Design review of an antibody Fv against a bacterial helix-turn-helix protein

The target is a bacterial helix-turn-helix domain protein, possibly one domain of a longer chain. Its site spans several helices and their loops, with a stretch rich in lysine and arginine beside one carrying glutamates and asparagines. All structures and binding outcomes here are computed, not measured.

Target sequence: MAKRLNQDTIIKLGHKIRIERQKRKMSQEKLAELAELNRNFVGMVERGETNITVKNIESIANAFEINIHELFVFII

Starting Fv: VH: QVQLQQSAAELARPGASVKMSCKASGYTFTDKAMHWIKQRPGQGLEWIGYIWPGSGATEYNQKFRDKTTLTADKSSSTAYMQLSSLTSEDSAVYYCARLRYGSSNFLYWGQGTLVTVSA VL: QAVVTQESALTTSPGETVTLTCRSSTGAVADGRRVNWVQEKPDHLFTGLIGGGNIRMPGVPARFSGSLIGDKAALTITGAQTEDEAIYFCALRLGGRLVFGGGTKLTVL

Predicted structure:
């Protein structure tokens, strides 16, 4: 099987956000609450279905209590 | 206004276990991670791990994974750390600390719990 | 594994300006907003001084300021006072973890 070498950064970011949320056993609704975002927007971000601003990325990083650059450390 | 009140000093024998507490007030206990930190006499600080009290999710420093158990009681706003199989290396002051994450990242510290392990 | 390095000791005099530094082996302190400065006074009294960016905790004297100098975080005490004699730690957030420097013993003579 070929690797997904051209995967969009938006999709990789969404996957990372889901992983970090699941590590904390945090619901999408709880993440949205802590990041002051709409819960439907959090779902779309995780699925890679929407563009996301740096401000929103920072709010999510703050909700996880990690540095913003850590959200761009894609394991896969 | 954030306060972290830790339990009293513990004196224990090698091989025993101790469980200390950290009662939080002045914020929504379940919304923030609670960190635990070790300071041996004359030494620096070591991060032990954290717990998210709302979900019970934990992350441990690998050094402490087999030594420590972090728990929380949401109803009393109290986090707990249990140290098992005590040795003299566990004699230290243990702190709970909460990081306010956002536009400013402040550490709020408990007053510490002294654990003394002696034969 | 990240190592956070601080001066082991510094000496200053009342009224002088002194700067303490904090460097990480990974360069992570360049994101100064993730750096906390804490003060340890006798009997294990830890007090947060500076959080994200250059923000003093309530009650912290204005003589304390945080900044970024190159790849180091810096704590500057402008007009040091005798009560500032303490051990100062930087705390760095890394991947959900906290990593502490070894602490700087500040002596004010």
């Amino acid at each position: 099987m070929a690797k997904r070498l051209n995967q969009d950064t938006i999709i990789k970011l969404g996957h990372k956000i889901r992983i970090e949320r699941q590590k904390r056993k945090m619901s999408q609704e709880k993440l949205a609450e802590l990041a002051e975002l709409n819960r439907n927007f959090v779902g779309m971000v995780e699925r890679g279905e929407t563009n996301i601003t740096v401000k929103n990325i920072e709010s999510i990083a703050n909700a996880f209590e990690i540095n913003i650059h850590e959200l761009f450390v894609f394991i896969i | 206004q954030v306060q972290l009140q830790q339990s009293a000093a513990e004196l224990a024998r090698p091989g025993a276990s101790v469980k200390m507490s950290c009662k939080a007030s002045g914020y929504t206990f379940t919304d923030k991670a609670m960190h635990w930190i070790k300071q041996r006499p004359g030494q620096g600080l070591e991060w032990i791990g954290y717990i998210w009290p709302g979900s019970g999710a934990t992350e441990y420093n690998q050094k402490f994974r087999d030594k420590t158990t972090l728990t929380a009681d949401k109803s009393s706003s109290t986090a707990y750390m249990q140290l098992s199989s005590l040795t003299s290396e566990d004699s230290a002051v243990y702190y709970c600390a909460r990081l306010r994450y956002g536009s400013s990242n402040f550490l709020y510290w408990g007053q510490g719990t002294l654990v003394t392990v002696s034969a | 594994q990240a190592v956070v390095t601080q001066e082991s000791a510094l000496t200053t005099s009342p009224g002088e300006t002194v700067t303490l530094t904090c460097r990480s082996s990974t360069g992570a302190v360049a994101d100064g907003r993730r750096v906390n400065w804490v003060q340890e006074k006798p009997d294990h009294l830890f007090t947060g001084l500076i959080g994200g960016g250059n923000i003093r905790m309530p009650g912290v004297p204005a003589r304390f300021s945080g900044s970024l100098i190159g790849d180091k975080a810096a704590l500057t005490i402008t007009g040091a006072q005798t009560e500032d004699e303490a051990i100062y730690f930087c705390a760095l957030r890394l991947g959900g973890r906290l990593v502490f420097g070894g602490g700087t013993k500040l002596t004010v003579l």

Numbering is sequential along each chain, and antibody residues are marked heavy or light. In the starting model, heavy Trp52 lies against target Arg24, Met26 and Glu65. Heavy Asp31 forms a salt bridge with target Lys30 and touches Leu34, though it sits near the like charge of Glu33. The light chain reaches target Glu58, Glu65 through Asn67, and Glu70. This design is the current lead at the outset, and each candidate is built on the lead of the moment.

The first candidate makes light Gly95His and Gly96Leu in CDR-L3. Light Gly95 has a backbone hydrogen bond to target Glu70, and Gly96 grazes target Glu65 and Ile66. The variant is predicted to bind far worse. It has no reliable placement, perhaps because the loop cannot accommodate side chains in place of both glycines.

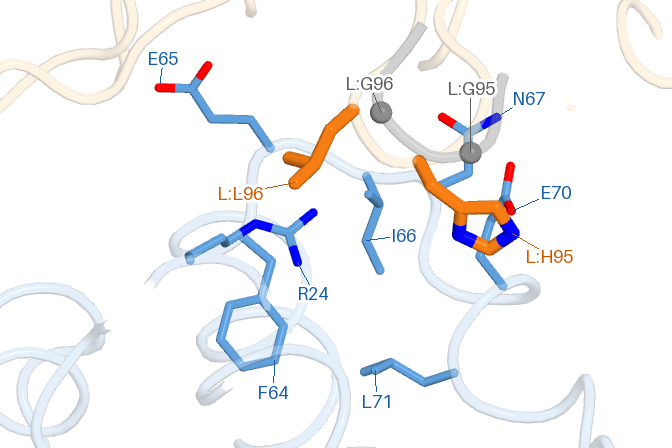
Light Gly95His and Gly96Leu are overlaid on the earlier pose, with old residues gray, new ones orange and target residues, including Glu65, Ile66 and Glu70, blue. These views use one predicted model apiece and draw its polar contacts as dashes; the discussion ignores those that don't recur across predictions.

The next pairs heavy Tyr50Lys in CDR-H2 with light Arg33Gln in CDR-L1. The tyrosine brushes target Arg24, and the arginine forms a salt bridge with target Glu58. The modelled interface is plausibly far less stable. Its geometry is uncertain, but a positive charge near target Arg24 and the lost ion pair could both contribute.

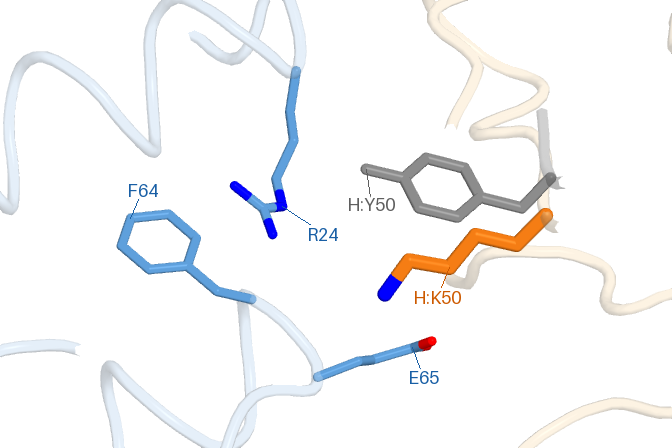
Heavy Tyr50Lys is shown with target Arg24, Phe64 and Glu65.

The third combines heavy Ser55Tyr, heavy Leu99Ile and light Arg33Lys. The CDR-H2 serine hydrogen bonds to the backbone of target Arg24 and touches Lys25, the CDR-H3 leucine skims target Glu65, and the arginine pairs with target Glu58. The changes are predicted to strongly disfavor complex formation. No dependable pose emerges; a ring may not fit where serine approaches the target backbone.

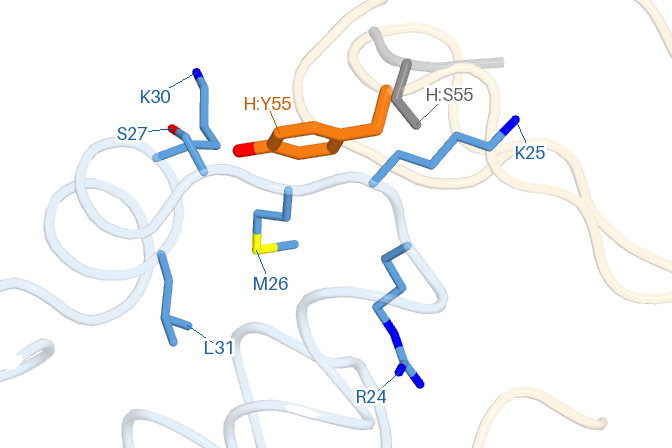
Heavy Ser55Tyr is overlaid on the earlier pose near target Arg24, Lys25 and Met26.

The fourth makes light Arg33Tyr and Gly95Tyr, replacing the partners of target Glu58 and Glu70, respectively. Predicted affinity is higher, and this becomes the current lead. Light Tyr33 rests against target His69 and Glu70, while light Tyr95 keeps the backbone bond and covers target Glu70 and Val73. Light Arg93 also gains a hydrogen bond to target Asn67. Added packing probably outweighs the lost salt bridge, though neither tyrosine can be credited alone.

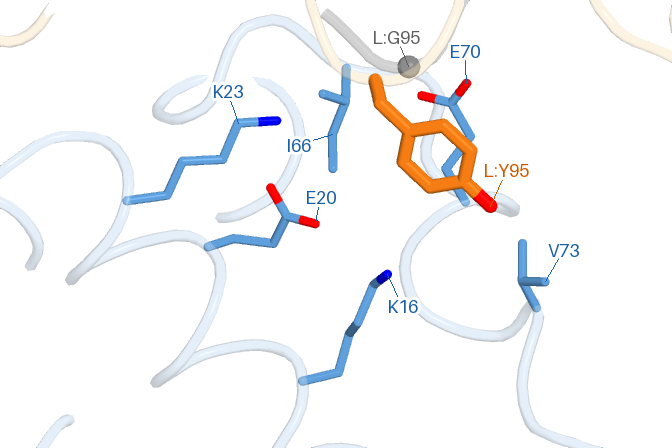
Light Gly95Tyr is shown with target Ile66, Glu70 and Val73.

The fifth makes heavy Leu99Asn, heavy Tyr101Asn and light Tyr95Trp. The leucine lightly contacts target Glu65, heavy Tyr101 in CDR-H3 leans on target Asn62, and light Tyr95 covers target Glu70 and Val73. The variant is expected to bind far worse than the current lead. Its placement is unresolved, and either lost heavy-chain packing or the larger light-chain ring could be responsible.

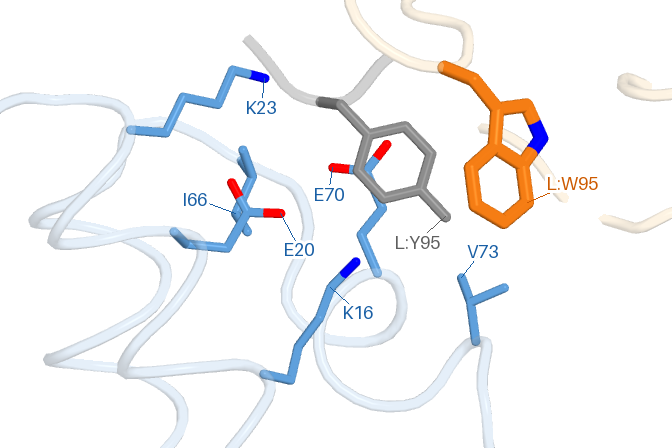
Light Tyr95Trp is overlaid on the earlier pose near target Ile66, Glu70 and Val73.

The sixth makes heavy Gly102Gln and Asn105Arg in CDR-H3, plus light Leu94Thr in CDR-L3. The old residues only graze target Asn62, Asn67 and Glu70, respectively. The computed interface is plausibly much less stable. There is no trustworthy pose, and such faint original contacts do not explain the loss.

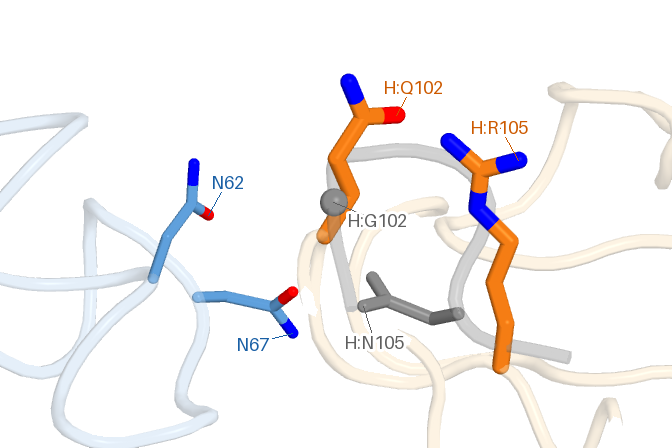
Heavy Gly102Gln and Asn105Arg are shown with target Asn62 and Asn67.

The seventh is light Tyr95Ile alone, replacing the ring over target Glu70 and Val73. In the prediction, this strongly disfavors complex formation. New contacts cannot be assigned, but hydrophobicity alone seems insufficient. Branching next to the backbone may strain a loop that accepts both glycine and tyrosine.

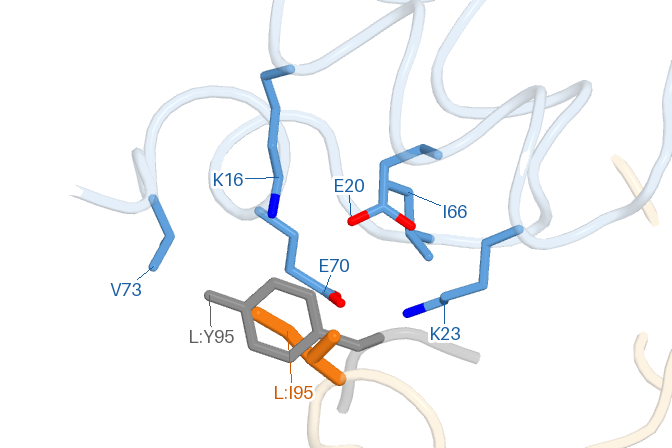
Light Tyr95Ile is shown with target Ile66, Glu70 and Val73.

The eighth makes heavy Trp52Asp and Ala57Glu in CDR-H2. In the current lead, the tryptophan contacts target Arg24, Met26, Phe64 and Glu65, and the alanine meets target Arg24 and Lys25. Predicted affinity is far lower, with no settled placement. Acidic groups near the basic stretch probably cannot replace the broad packing surface of an indole.

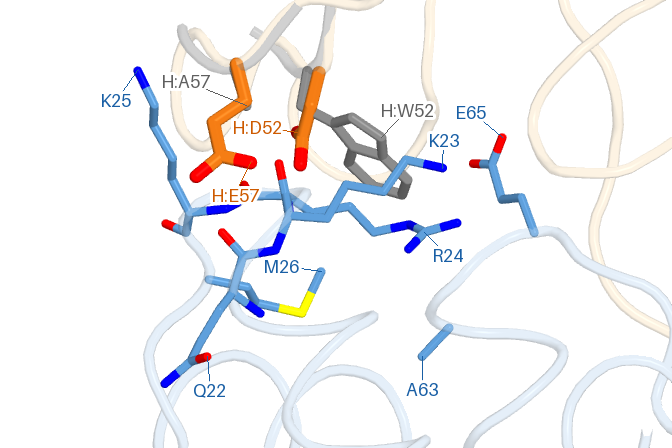
Heavy Trp52Asp and Ala57Glu are overlaid on the earlier pose near target Arg24, Lys25, Met26 and Glu65.

The ninth makes heavy Trp52Tyr and Ala57Tyr, replacing the same two neighbors of target Arg24. This variant is predicted to bind far worse and cannot be placed reliably. Tyrosine may cover too little at the first position or crowd the second.

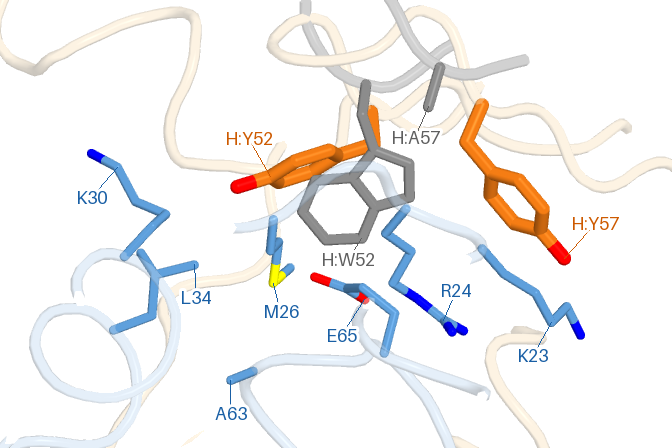
Heavy Trp52Tyr and Ala57Tyr are shown with target Lys23, Arg24, Met26 and Glu65.

The tenth pairs heavy Ala33Tyr in CDR-H1 with light Arg93Leu in CDR-L3. The alanine's backbone hydrogen bonds to target Glu65, while the arginine lies along target Glu65 and Ile66 and bonds to Asn67 and the Ile66 backbone. The modelled interface is plausibly far less stable, and its arrangement is unclear. Crowding near target Glu65 and loss of a polar partner for Asn67 are both possible causes.

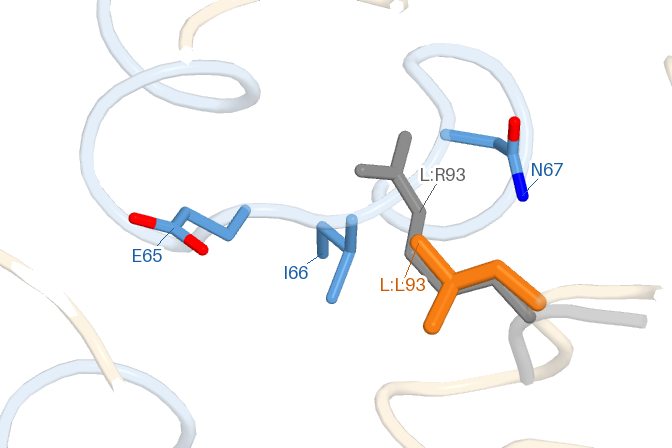
Light Arg93Leu is shown with target Glu65, Ile66 and Asn67.

The eleventh is heavy Glu59Trp, at a CDR-H2 residue that forms a salt bridge with target Lys23. The change is expected to strongly disfavor complex formation. No credible pose results, suggesting that the charge pair matters, that the indole does not fit, or both.

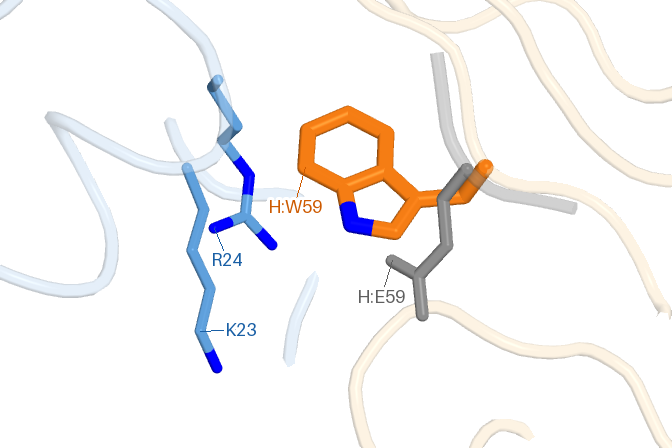
Heavy Glu59Trp is shown with target Lys23 and Arg24.

The twelfth is light Arg93Thr, replacing the arginine that contacts target Glu65, Ile66 and Asn67. Computed affinity is higher, and the change enters the current lead. Threonine keeps backbone and side-chain hydrogen bonds to target Asn67 while giving up the other contacts. A short polar residue may serve that asparagine without the cost of ordering a long, flexible chain.

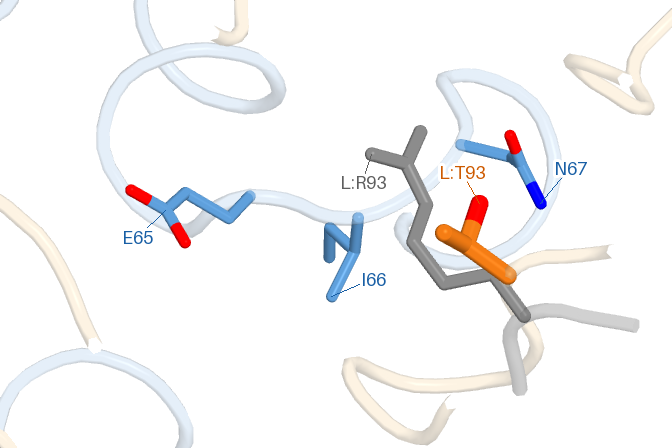
Light Arg93Thr is shown with target Glu65, Ile66 and Asn67.

The thirteenth makes heavy Ala57Tyr, heavy Leu99Phe and light Tyr95Ser. The alanine meets target Arg24 and Lys25, the leucine skims target Glu65, and the tyrosine covers target Glu70 and Val73. The variant is predicted to bind far worse. Heavy Tyr57 now contacts target Lys23 and Arg24, and heavy Phe99 still hardly reaches target Glu65. Light Ser95 keeps the backbone bond and adds a hydrogen bond to target Glu70 but loses the ring's packing, which may account for part of the drop.

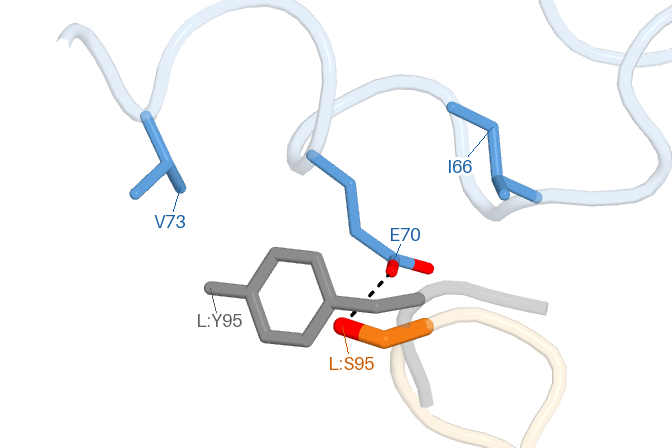
Light Tyr95Ser is shown with target Ile66, Glu70 and Val73.

The fourteenth combines heavy Tyr101Lys with light Asp31Asn and Arg34Gln in CDR-L1. The tyrosine lies against target Asn62, Glu65 and Ile66 and bonds to the Glu65 backbone. The aspartate has no persistent contact, and the arginine brushes target Glu58, Asn62, Asn67 and Ile68. In the model, the changes likely favor complex formation, and all three join the current lead. None of the new residues holds a steady target contact, but light Tyr33 gains packing against target Asn67 and Glu70. The benefit may therefore be indirect, and it cannot be assigned to one change.

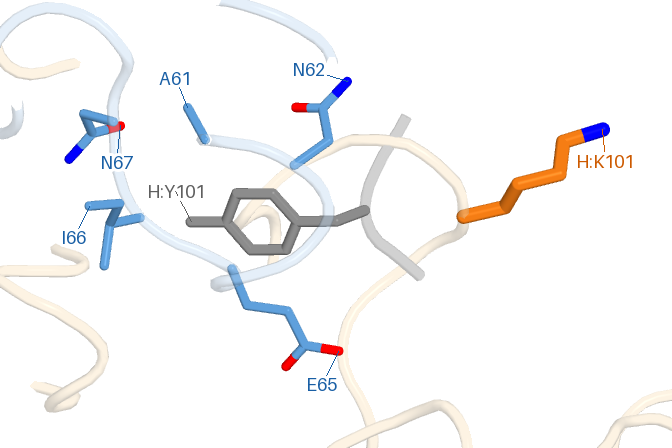
Heavy Tyr101Lys is shown with target Asn62, Glu65 and Ile66.

The fifteenth makes light Tyr33Arg, Gln34Tyr and Tyr95Asp. Light Tyr33 contacts target Asn67, His69 and Glu70 and hydrogen bonds to the glutamate, light Gln34 has no steady partner, and light Tyr95 rests on target Glu70. Predicted affinity is lower than the current lead's. Light Tyr34 reaches target Asn67, but light Arg33 makes no lasting contact. Light Asp95 keeps the backbone bond while sitting near target Glu20. Lost aromatic packing and charge repulsion probably outweigh the new contact.

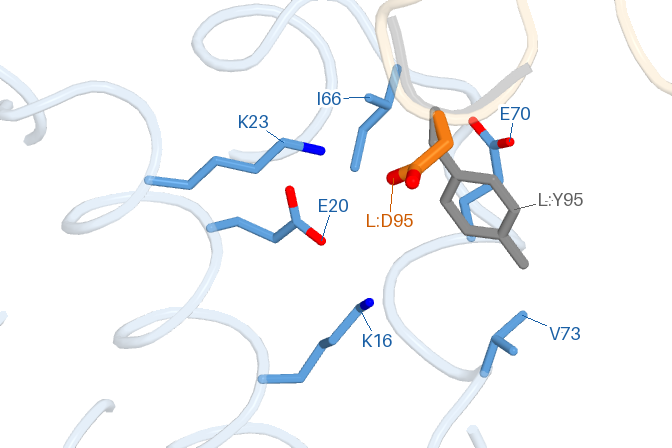
Light Tyr95Asp is shown with target Glu20, Glu70 and Val73.

The best design is the fourteenth candidate, carrying heavy Tyr101Lys and light Asp31Asn, Arg33Tyr, Arg34Gln, Arg93Thr and Gly95Tyr. It is predicted to bind far better than the start, with a confidently modelled interface.

Final Fv: VH: QVQLQQSAAELARPGASVKMSCKASGYTFTDKAMHWIKQRPGQGLEWIGYIWPGSGATEYNQKFRDKTTLTADKSSSTAYMQLSSLTSEDSAVYYCARLRKGSSNFLYWGQGTLVTVSA VL: QAVVTQESALTTSPGETVTLTCRSSTGAVANGYQVNWVQEKPDHLFTGLIGGGNIRMPGVPARFSGSLIGDKAALTITGAQTEDEAIYFCALTLYGRLVFGGGTKLTVL

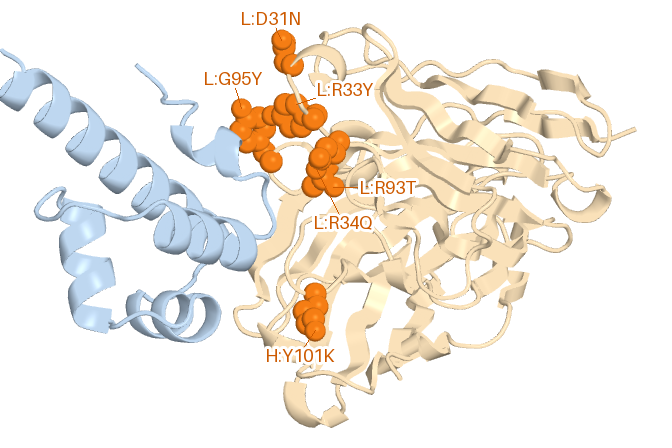
The final complex shows the target in pale blue and the Fv in pale orange, with side chains that differ from the start as orange spheres.

On the target's basic side, the predictions favor keeping heavy Trp52 across target Arg24, Met26, Phe64 and Glu65, with small residues at heavy 55 and 57. Acidic heavy Glu59 pairs with target Lys23, and heavy Asp31, which no candidate varies, pairs with target Lys30. Heavy Ala33 and Gly102 supply backbone bonds to target Glu65 and Asn62, and heavy Leu99 rests against that glutamate.

Around target Asn67, His69 and Glu70, they favor tyrosines at light 33 and 95 and a short polar threonine at light 93. The direct contacts of heavy 101 and light 34 appear dispensable. The clearest things to avoid are tryptophan at heavy 59 and isoleucine at light 95, each tested alone. Combined changes argue more tentatively against replacing heavy Trp52, enlarging the small heavy-chain contact residues, or placing an acid at light 95 near target Glu20.